Editing a minibinder against an Enterocloster CSD domain-containing protein

The binder covers a patch of aromatic side chains on the target's strands, bordered by loops rich in lysine and arginine. The target is a CSD domain-containing protein from Enterocloster, and the binder is a helical minibinder of 81 residues. All structures and binding outcomes here are computed, not measured.

Target sequence: MKGTVKWFISQKGYGFITGEDKKDYFFHYSQIRMKGCKGLLKGDRVYFEVSEPDKSNRVQALNVEPVLTLAMVTDELAKEGLHPKRIRDKGVHGWYVVNESEIPVVDKKMDLMELAAYAGFSINEE

Starting binder: QEEEEEQEEEAEEEVEEKLKKLSPELKKLIVEAFIAVFGAGGANNPDIVFDFLVMVLAGAQSPEDLRILLERIIKKKKKQQ

Co-folded model of the target and the binder:
């Protein structure tokens, strides 16, 4: 199932994913299939599996596989000396792509999908 | 840094919203189950309170499933006395 990270608290090692079915699924960090330090951010796109219900009819997200994350986009931009700079302007959140001097290289505030496209990622990655 | 703070705020908002939707009876059961596990003094540790709330709310597919879980917790701890 496709999903979007709702939140993840690294100090606690758990978070929630909103599935494409509009339901929220708990996940533990041990289920994240990534190399290195396991962590996800709100808005990161993933694939995951829904567990079988337990005795209390509870389910959770298993085998969480990152598909498109801010970390991936940031790493790609860094190859060109760029990084995303978070902007909170009048409650509207987004990013500018900035250089090493913190100067925007494009006069456009972007969401995660726009950042990803700028960095050369495909929306339909698999 | 700012991303981590935002995620903690989002998590707190989600827990509060889920609690608001619960009946007064279910809220009372949550309190009873918490006391059964940690004692009344456990409420002095906000991390324990938050972790407990996430644990009992996680994966529940209906209010009835939550009630069953909470009643099991209470019953199990009474047997240990």
């Amino acid at each position: 199932m496709k999903g979007t990270v709702k939140w993840f608290i690294s100090q606690k090692g758990y978070g929630f994913i909103t599935g494409e079915d509009k339901k929220d699924y708990f996940f533990h960090y041990s289920q994240i299939r990534m190399k290195g330090c396991k962590g996800l951010l709100k808005g990161d796109r993933v694939y995951f599996e829904v567990s079988e219900p337990d005795k209390s009819n509870r389910v959770q997200a298993l085998n969480v596989e990152p598909v498109l994350t801010l970390a991936m986009v940031t790493d790609e931009l860094a190859k060109e000396g760029l990084h995303p700079k978070r902007i909170r302007d009048k409650g509207v959140h987004g990013w500018y792509v900035v250089n090493e001097s913190e100067i925007p290289v494009v006069d456009k505030k972007m969401d995660l999908m726009e950042l990803a496209a700028y960095a050369g990622f495909s929306i339909n990655e698999e | 840094q700012e991303e981590e703070e935002e995620q903690e705020e989002e998590a707190e908002e989600e827990v509060e919203e889920k609690l608001k939707k619960l009946s007064p009876e279910l809220k009372k059961l949550i309190v009873e189950a918490f006391i059964a596990v940690f004692g009344a003094g456990g409420a002095n540790n906000p991390d324990i309170v938050f972790d407990f709330l996430v644990m009992v709310l996680a994966g529940a597919q209906s209010p009835e499933d939550l009630r069953i879980l909470l009643e099991r917790i209470i019953k199990k701890k009474k047997k240990q006395q």

Each variant is built from the best design so far, called the reference, and compared with it. Residues belong to the binder unless marked as the target's.

E6 in helix 1 forms a salt bridge with target R86, and R72 in helix 5 hydrogen-bonds to target K55 and S56. Is it true that E6→Q with R72→D leaves binding about equal? No, predicted binding is worse. Q6 holds target R86 by a hydrogen bond, while D72 has no steady partner. Losing either the charge pair or the long arginine could explain this.

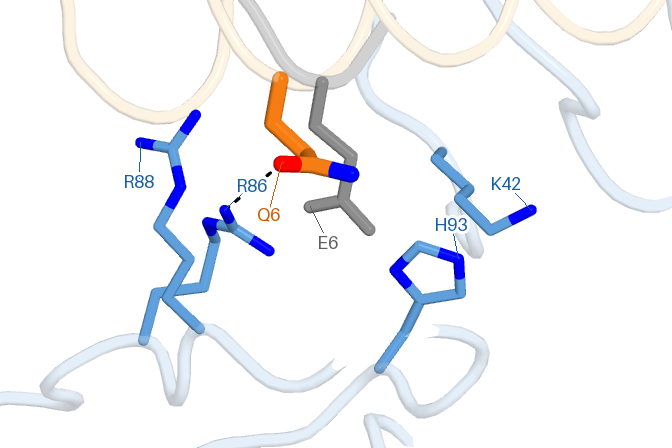
E6→Q near target K42, R86 and R88, with the old side chain gray, the new one orange and target residues blue. Here and below, any dashes link polar atoms that lie close in one sampled model; the description keeps to bonds found in a majority of the models.

G59 in helix 4 makes a backbone hydrogen bond with target V59, E6 pairs with target R86, and A36 and L57 have no steady target contact. Would E6→D, A36→L, L57→I and G59→R be a gain or a loss? A predicted gain, and this becomes the reference. D6 pairs with both target R86 and R88. R59 lies against target F26 and R58 despite the latter's like charge, while L36 and I57 stay off the interface. The extra salt bridge and packing may both help.

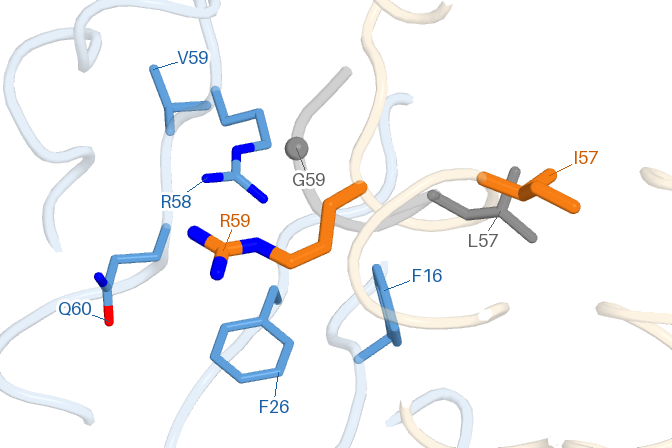
G59→R and L57→I, with target F16, F26, R58 and V59.

E2 in helix 1 pairs with target R86, while D51 in helix 4 pairs with target K12 and hydrogen-bonds to target Y14. Are E2→Y and D51→I worth making? Probably not, since predicted binding falls sharply. No reliable bound arrangement emerges, though isoleucine could make neither of D51's polar bonds.

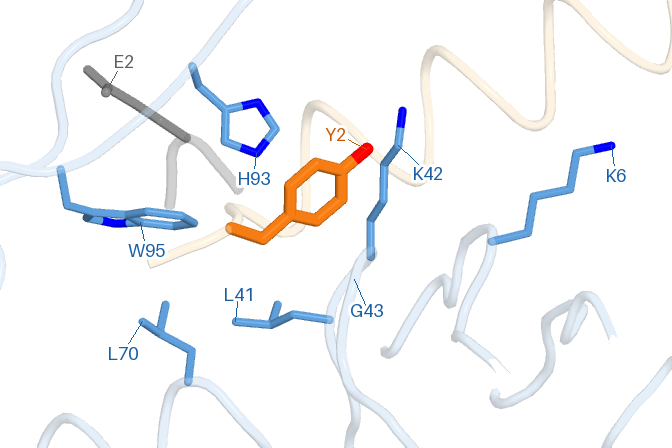
E2→Y laid onto the reference's pose, near target L41, H93 and W95.

D47 in helix 4 forms a salt bridge with target K12, and loop residue A60 has no steady contact. After D47→S and A60→S, how does the binder compare? It is predicted to bind better, and both edits carry forward. S47 hydrogen-bonds to target K12, D51 now also rests against that lysine, and S60 grazes target R58. Perhaps one acid and one neutral partner suit the lysine well.

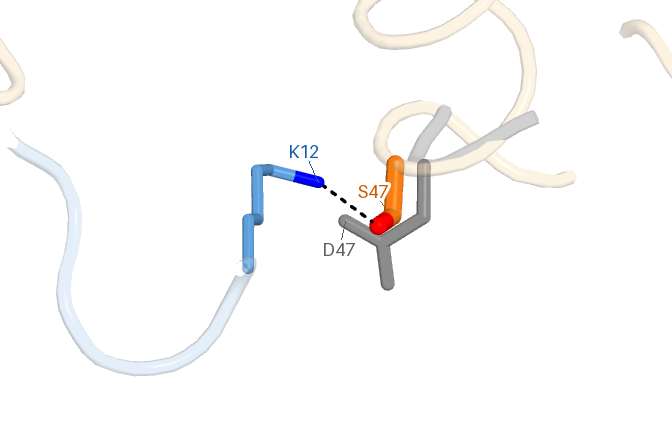
D47→S beside target K12.

D6 pairs with target R86 and R88, A11 rests on target W7, D51 holds target K12 and Y14, and loop residue Q61 bonds to the backbone of target N57. Would D6→W, A11→Y, D51→V and Q61→T beat the reference? No, they are expected to fall far short. The binder cannot be placed reliably. Lost salt bridges and crowding at position 11 are both plausible causes.

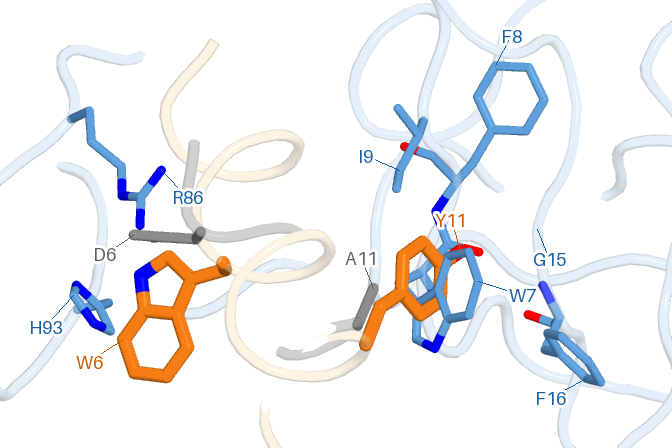
A11→Y and D6→W laid onto the reference's pose, near target W7, I9 and R86.

E10 pairs with target K42, and E14 bonds to target K6 and W7. In helix 4, F50 lies against target I9, K12 and Y14, and A58 against target F16. Keep or toss E10→M, E14→D, F50→S and A58→I? Toss, as modelled binding is far worse. D14 and I58 keep their partners, but M10 touches target W7 and K42 without a salt bridge, and S50 only brushes target K12. Removing the phenyl ring probably costs useful packing.

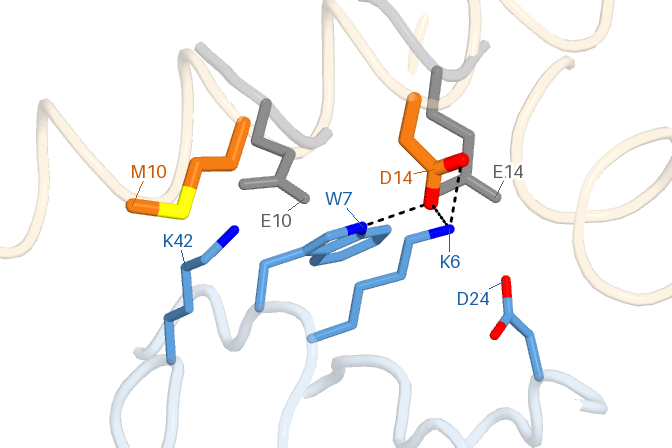
E14→D and E10→M, with target K6, W7, D24 and K42.

E3 contacts target L41 and R86, A11 touches target W7, and S47 and D51 share target K12. Is a variant with E3→D, A11→M, S47→V and D51→V about equal to the reference? No, it is predicted to be far worse, and its placement is uncertain. Two valines would deprive target K12 of both polar partners, which may contribute.

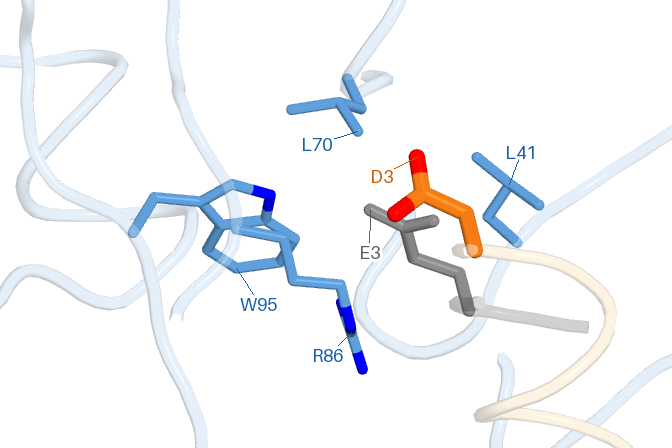
E3→D near target L41, R86 and W95.

Q61 and helix 5 residue D65 both hydrogen-bond to target N57. Would Q61→L with D65→Y bring a gain or a loss? A large predicted loss. L61 touches that asparagine but cannot bond to its backbone, while Y65 keeps a hydrogen bond. This target loop may prefer compact polar partners.

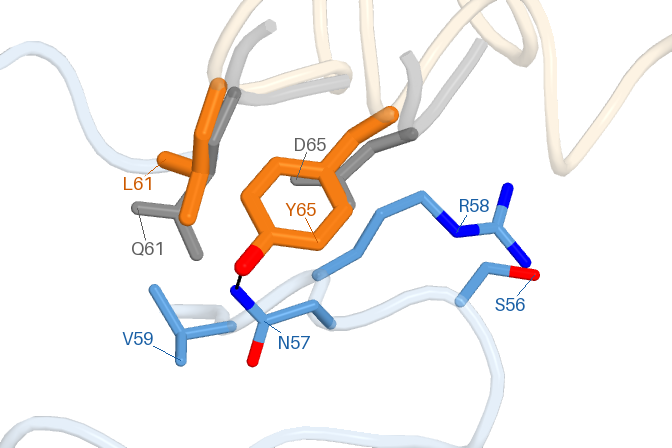
D65→Y and Q61→L, with target S56, N57 and R58.

The backbone of M55 in helix 4 bonds to target R58, and D65 bonds to target N57. Is M55→F with D65→Y worthwhile? Probably not, as a steep drop is predicted. F55 keeps its bond and leans on target R58, but neither Y65 nor Q61 now bonds to target N57. Suspicion falls on Y65, shared with the previous variant, though it is not tested alone.

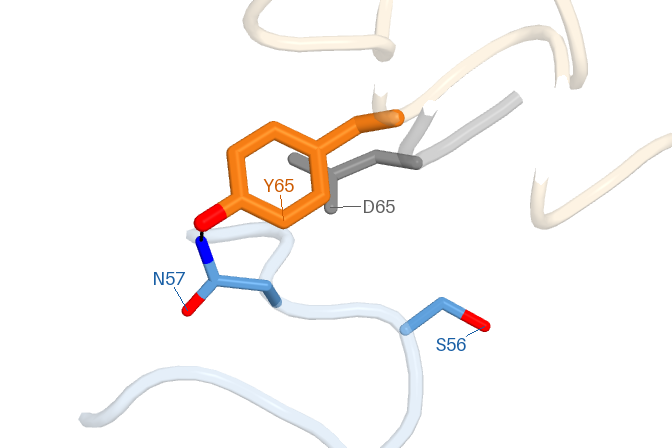
D65→Y beside target S56 and N57.

E2 now rests against target R88, while E3 touches target L41 and pairs with target R86. How does the binder fare after E2→Y and E3→L? Predicted binding is comparable, and the reference stays. Y2 skims target R86 and W95, and L3 sits against target L41, R86 and W95, perhaps offsetting the lost salt bridge. Tolerance of Y2 here points to D51→I as the likelier problem in their earlier pairing.

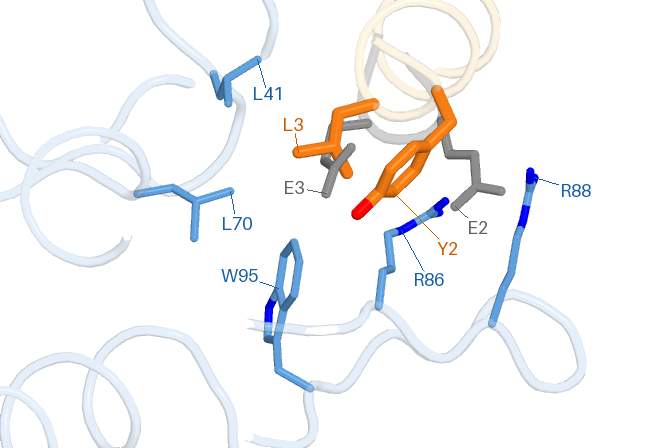
E3→L and E2→Y, with target L41, R86, R88 and W95.

A11 sits against target W7, and E14 bonds to target K6 and W7. If built, would a variant with A11→W and E14→L outdo the reference? Probably not, since computed binding is far weaker. With no dependable complex to inspect, the likely explanations are that tryptophan needs too much room and leucine cannot replace the polar bonds.

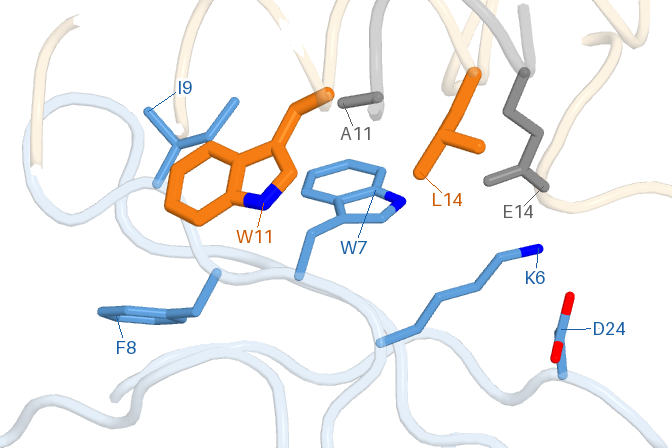
A11→W and E14→L near target K6, W7 and I9.

D6 pairs with target R86 and R88, and L69 in helix 5 touches target S56 and R58. Should D6→R with L69→I be kept or tossed? Tossed, because predicted binding worsens greatly. I69 keeps the same partners, whereas R6 puts a positive charge against target R86. Repulsion in place of two salt bridges is the likely cause.

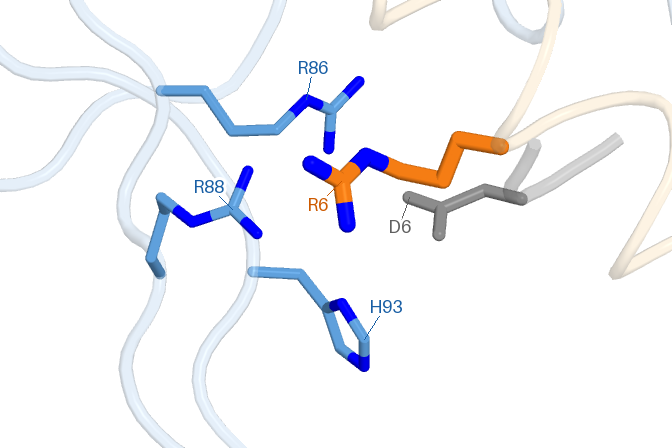
D6→R beside target R86 and R88.

D6 engages target R86 and R88, S47 target K12, A58 target F16, and R59 target F26 and R58. Is binding about the same with D6→E, S47→D, A58→M and R59→G? No, it is predicted to be worse. E6 keeps both salt bridges, D47 pairs with target K12, and M58 reaches target W7 and F16, but G59 makes only faint contact. Three edits undo changes from earlier gains, and losing R59's packing may be part of the cost.

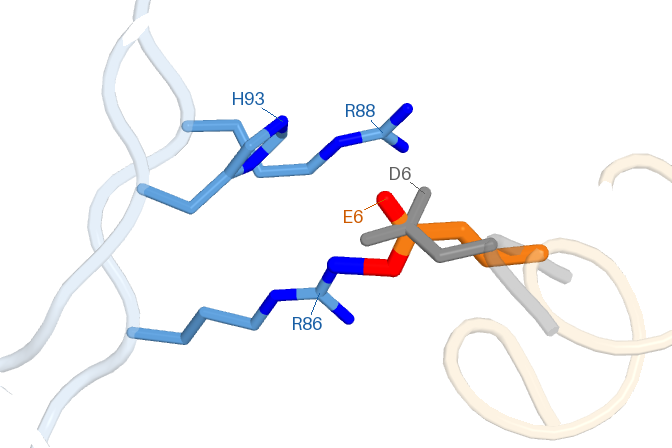
D6→E beside target R86 and R88.

E2 touches target R88, E8 and F50 touch target I9, and F50 and D51 both meet target K12 and Y14. Do E2→N, E8→D, F50→V and D51→N add up to a gain or a loss? A large computed loss, with no trustworthy bound structure. Asparagine keeps roughly D51's shape without its charge, which may matter, as may the smaller side chain at 50.

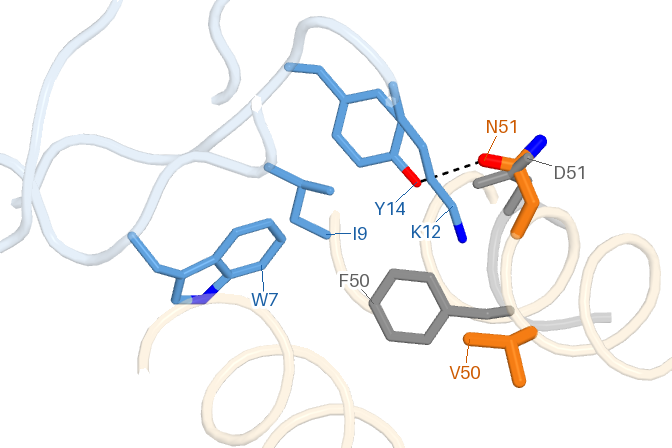
D51→N and F50→V, with target I9, K12 and Y14.

D51 bonds to target K12 and Y14, and Q61 to the backbone of target N57. Is D51→E with Q61→S worth trying? Probably not, because predicted binding drops steeply. The model finds no convincing placement. Glutamate keeps the charge, so its extra length may be the trouble, although shortening Q61 could also be responsible.

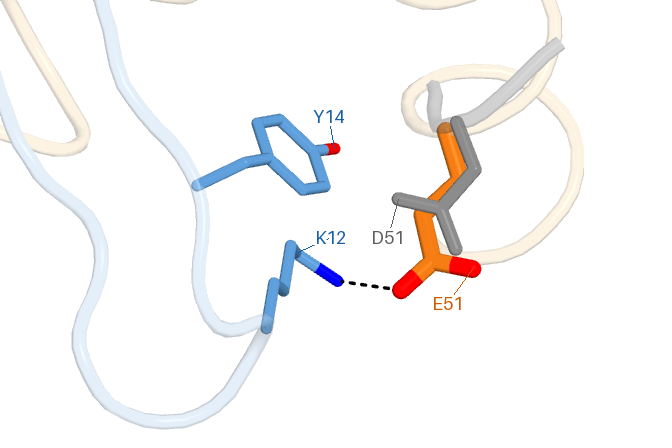
D51→E beside target K12 and Y14.

A58 touches target F16, and R72 hydrogen-bonds to target K55 and S56. Following A58→L and R72→M, how does the binder compare? It is predicted to bind better and becomes the reference. L58 stays on target F16, M72 lies along target K55, and I68 gains contact with target S56. Fuller nonpolar packing may outweigh the lost hydrogen bonds, but the credit cannot be divided between the edits.

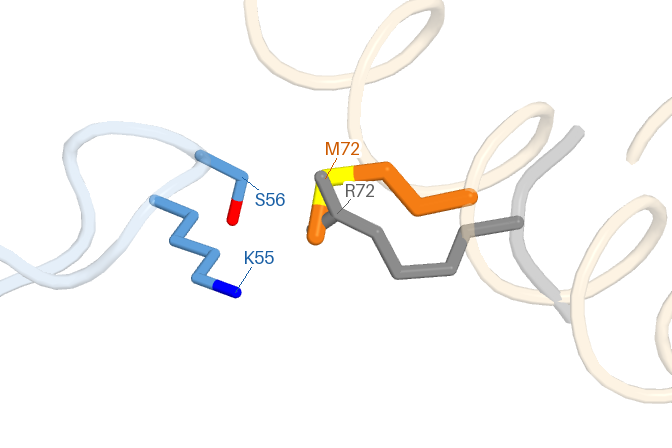
R72→M beside target K55 and S56.

E3 pairs with target R86, E4 bonds to target S10, and A11 touches target W7. Q7 nestles among target W7, F8, L41 and K42, bonding to the target's backbone. Would E3→F, E4→T, Q7→G and A11→D beat the reference? No, predicted binding is far worse, and the complex is uncertain. Glycine removes a well-connected side chain and may loosen the helix, while aspartate would put a charge against an aromatic ring.

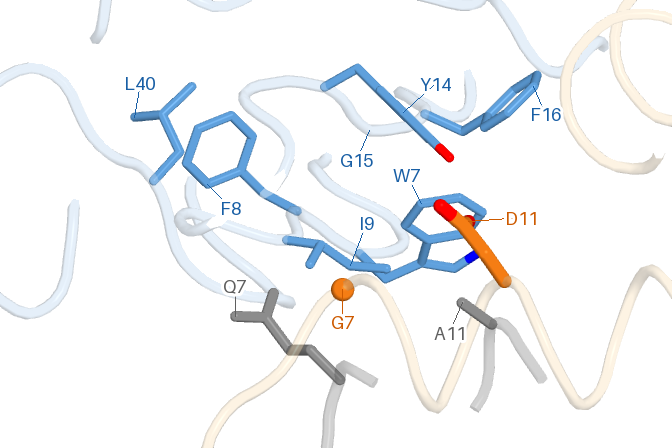
Q7→G and A11→D laid onto the reference's pose, near target W7, F8, I9 and L40.

The best design overall carries E6→D, A36→L, D47→S, L57→I, A58→L, G59→R, A60→S and R72→M. It is predicted to bind far better than the start, with a confidently modelled interface.

Final binder: QEEEEDQEEEAEEEVEEKLKKLSPELKKLIVEAFILVFGAGGANNPSIVFDFLVMVILRSQSPEDLRILLEMIIKKKKKQQ

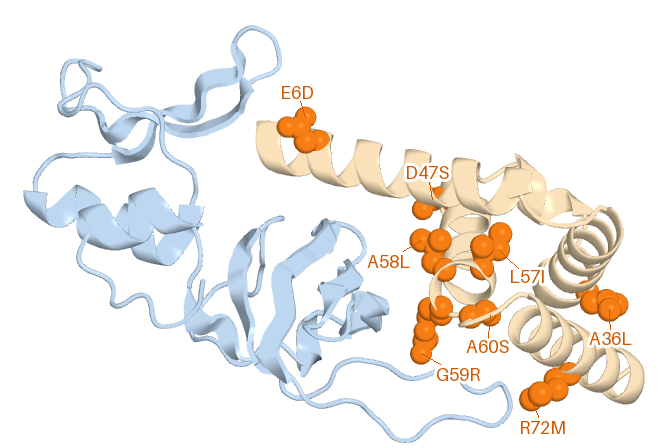
The final complex, with the target pale blue, the binder pale orange and side chains that differ from the start as orange spheres.

In helix 1, the predictions favor an acid at 6 for target R86 and R88, glutamine at 7 for the target's backbone, a small alanine at 11 against target W7, and acids at 10 and 14 for target K42 and K6. Positions 2 and 3 appear more forgiving.

In helix 4, they favor S47, F50 and D51 around target K12, with V54, M55, L58 and R59 covering target Y14, F16 and F26. Beyond it, polar Q61 and D65 suit target N57, while nonpolar I68, L69 and M72 line the same target loop.

They disfavor a positive charge at 6, larger residues at 11, smaller ones at 50, tyrosine at 65, and replacing D51 or Q61. Every variant combines edits, so each of these preferences remains an inference.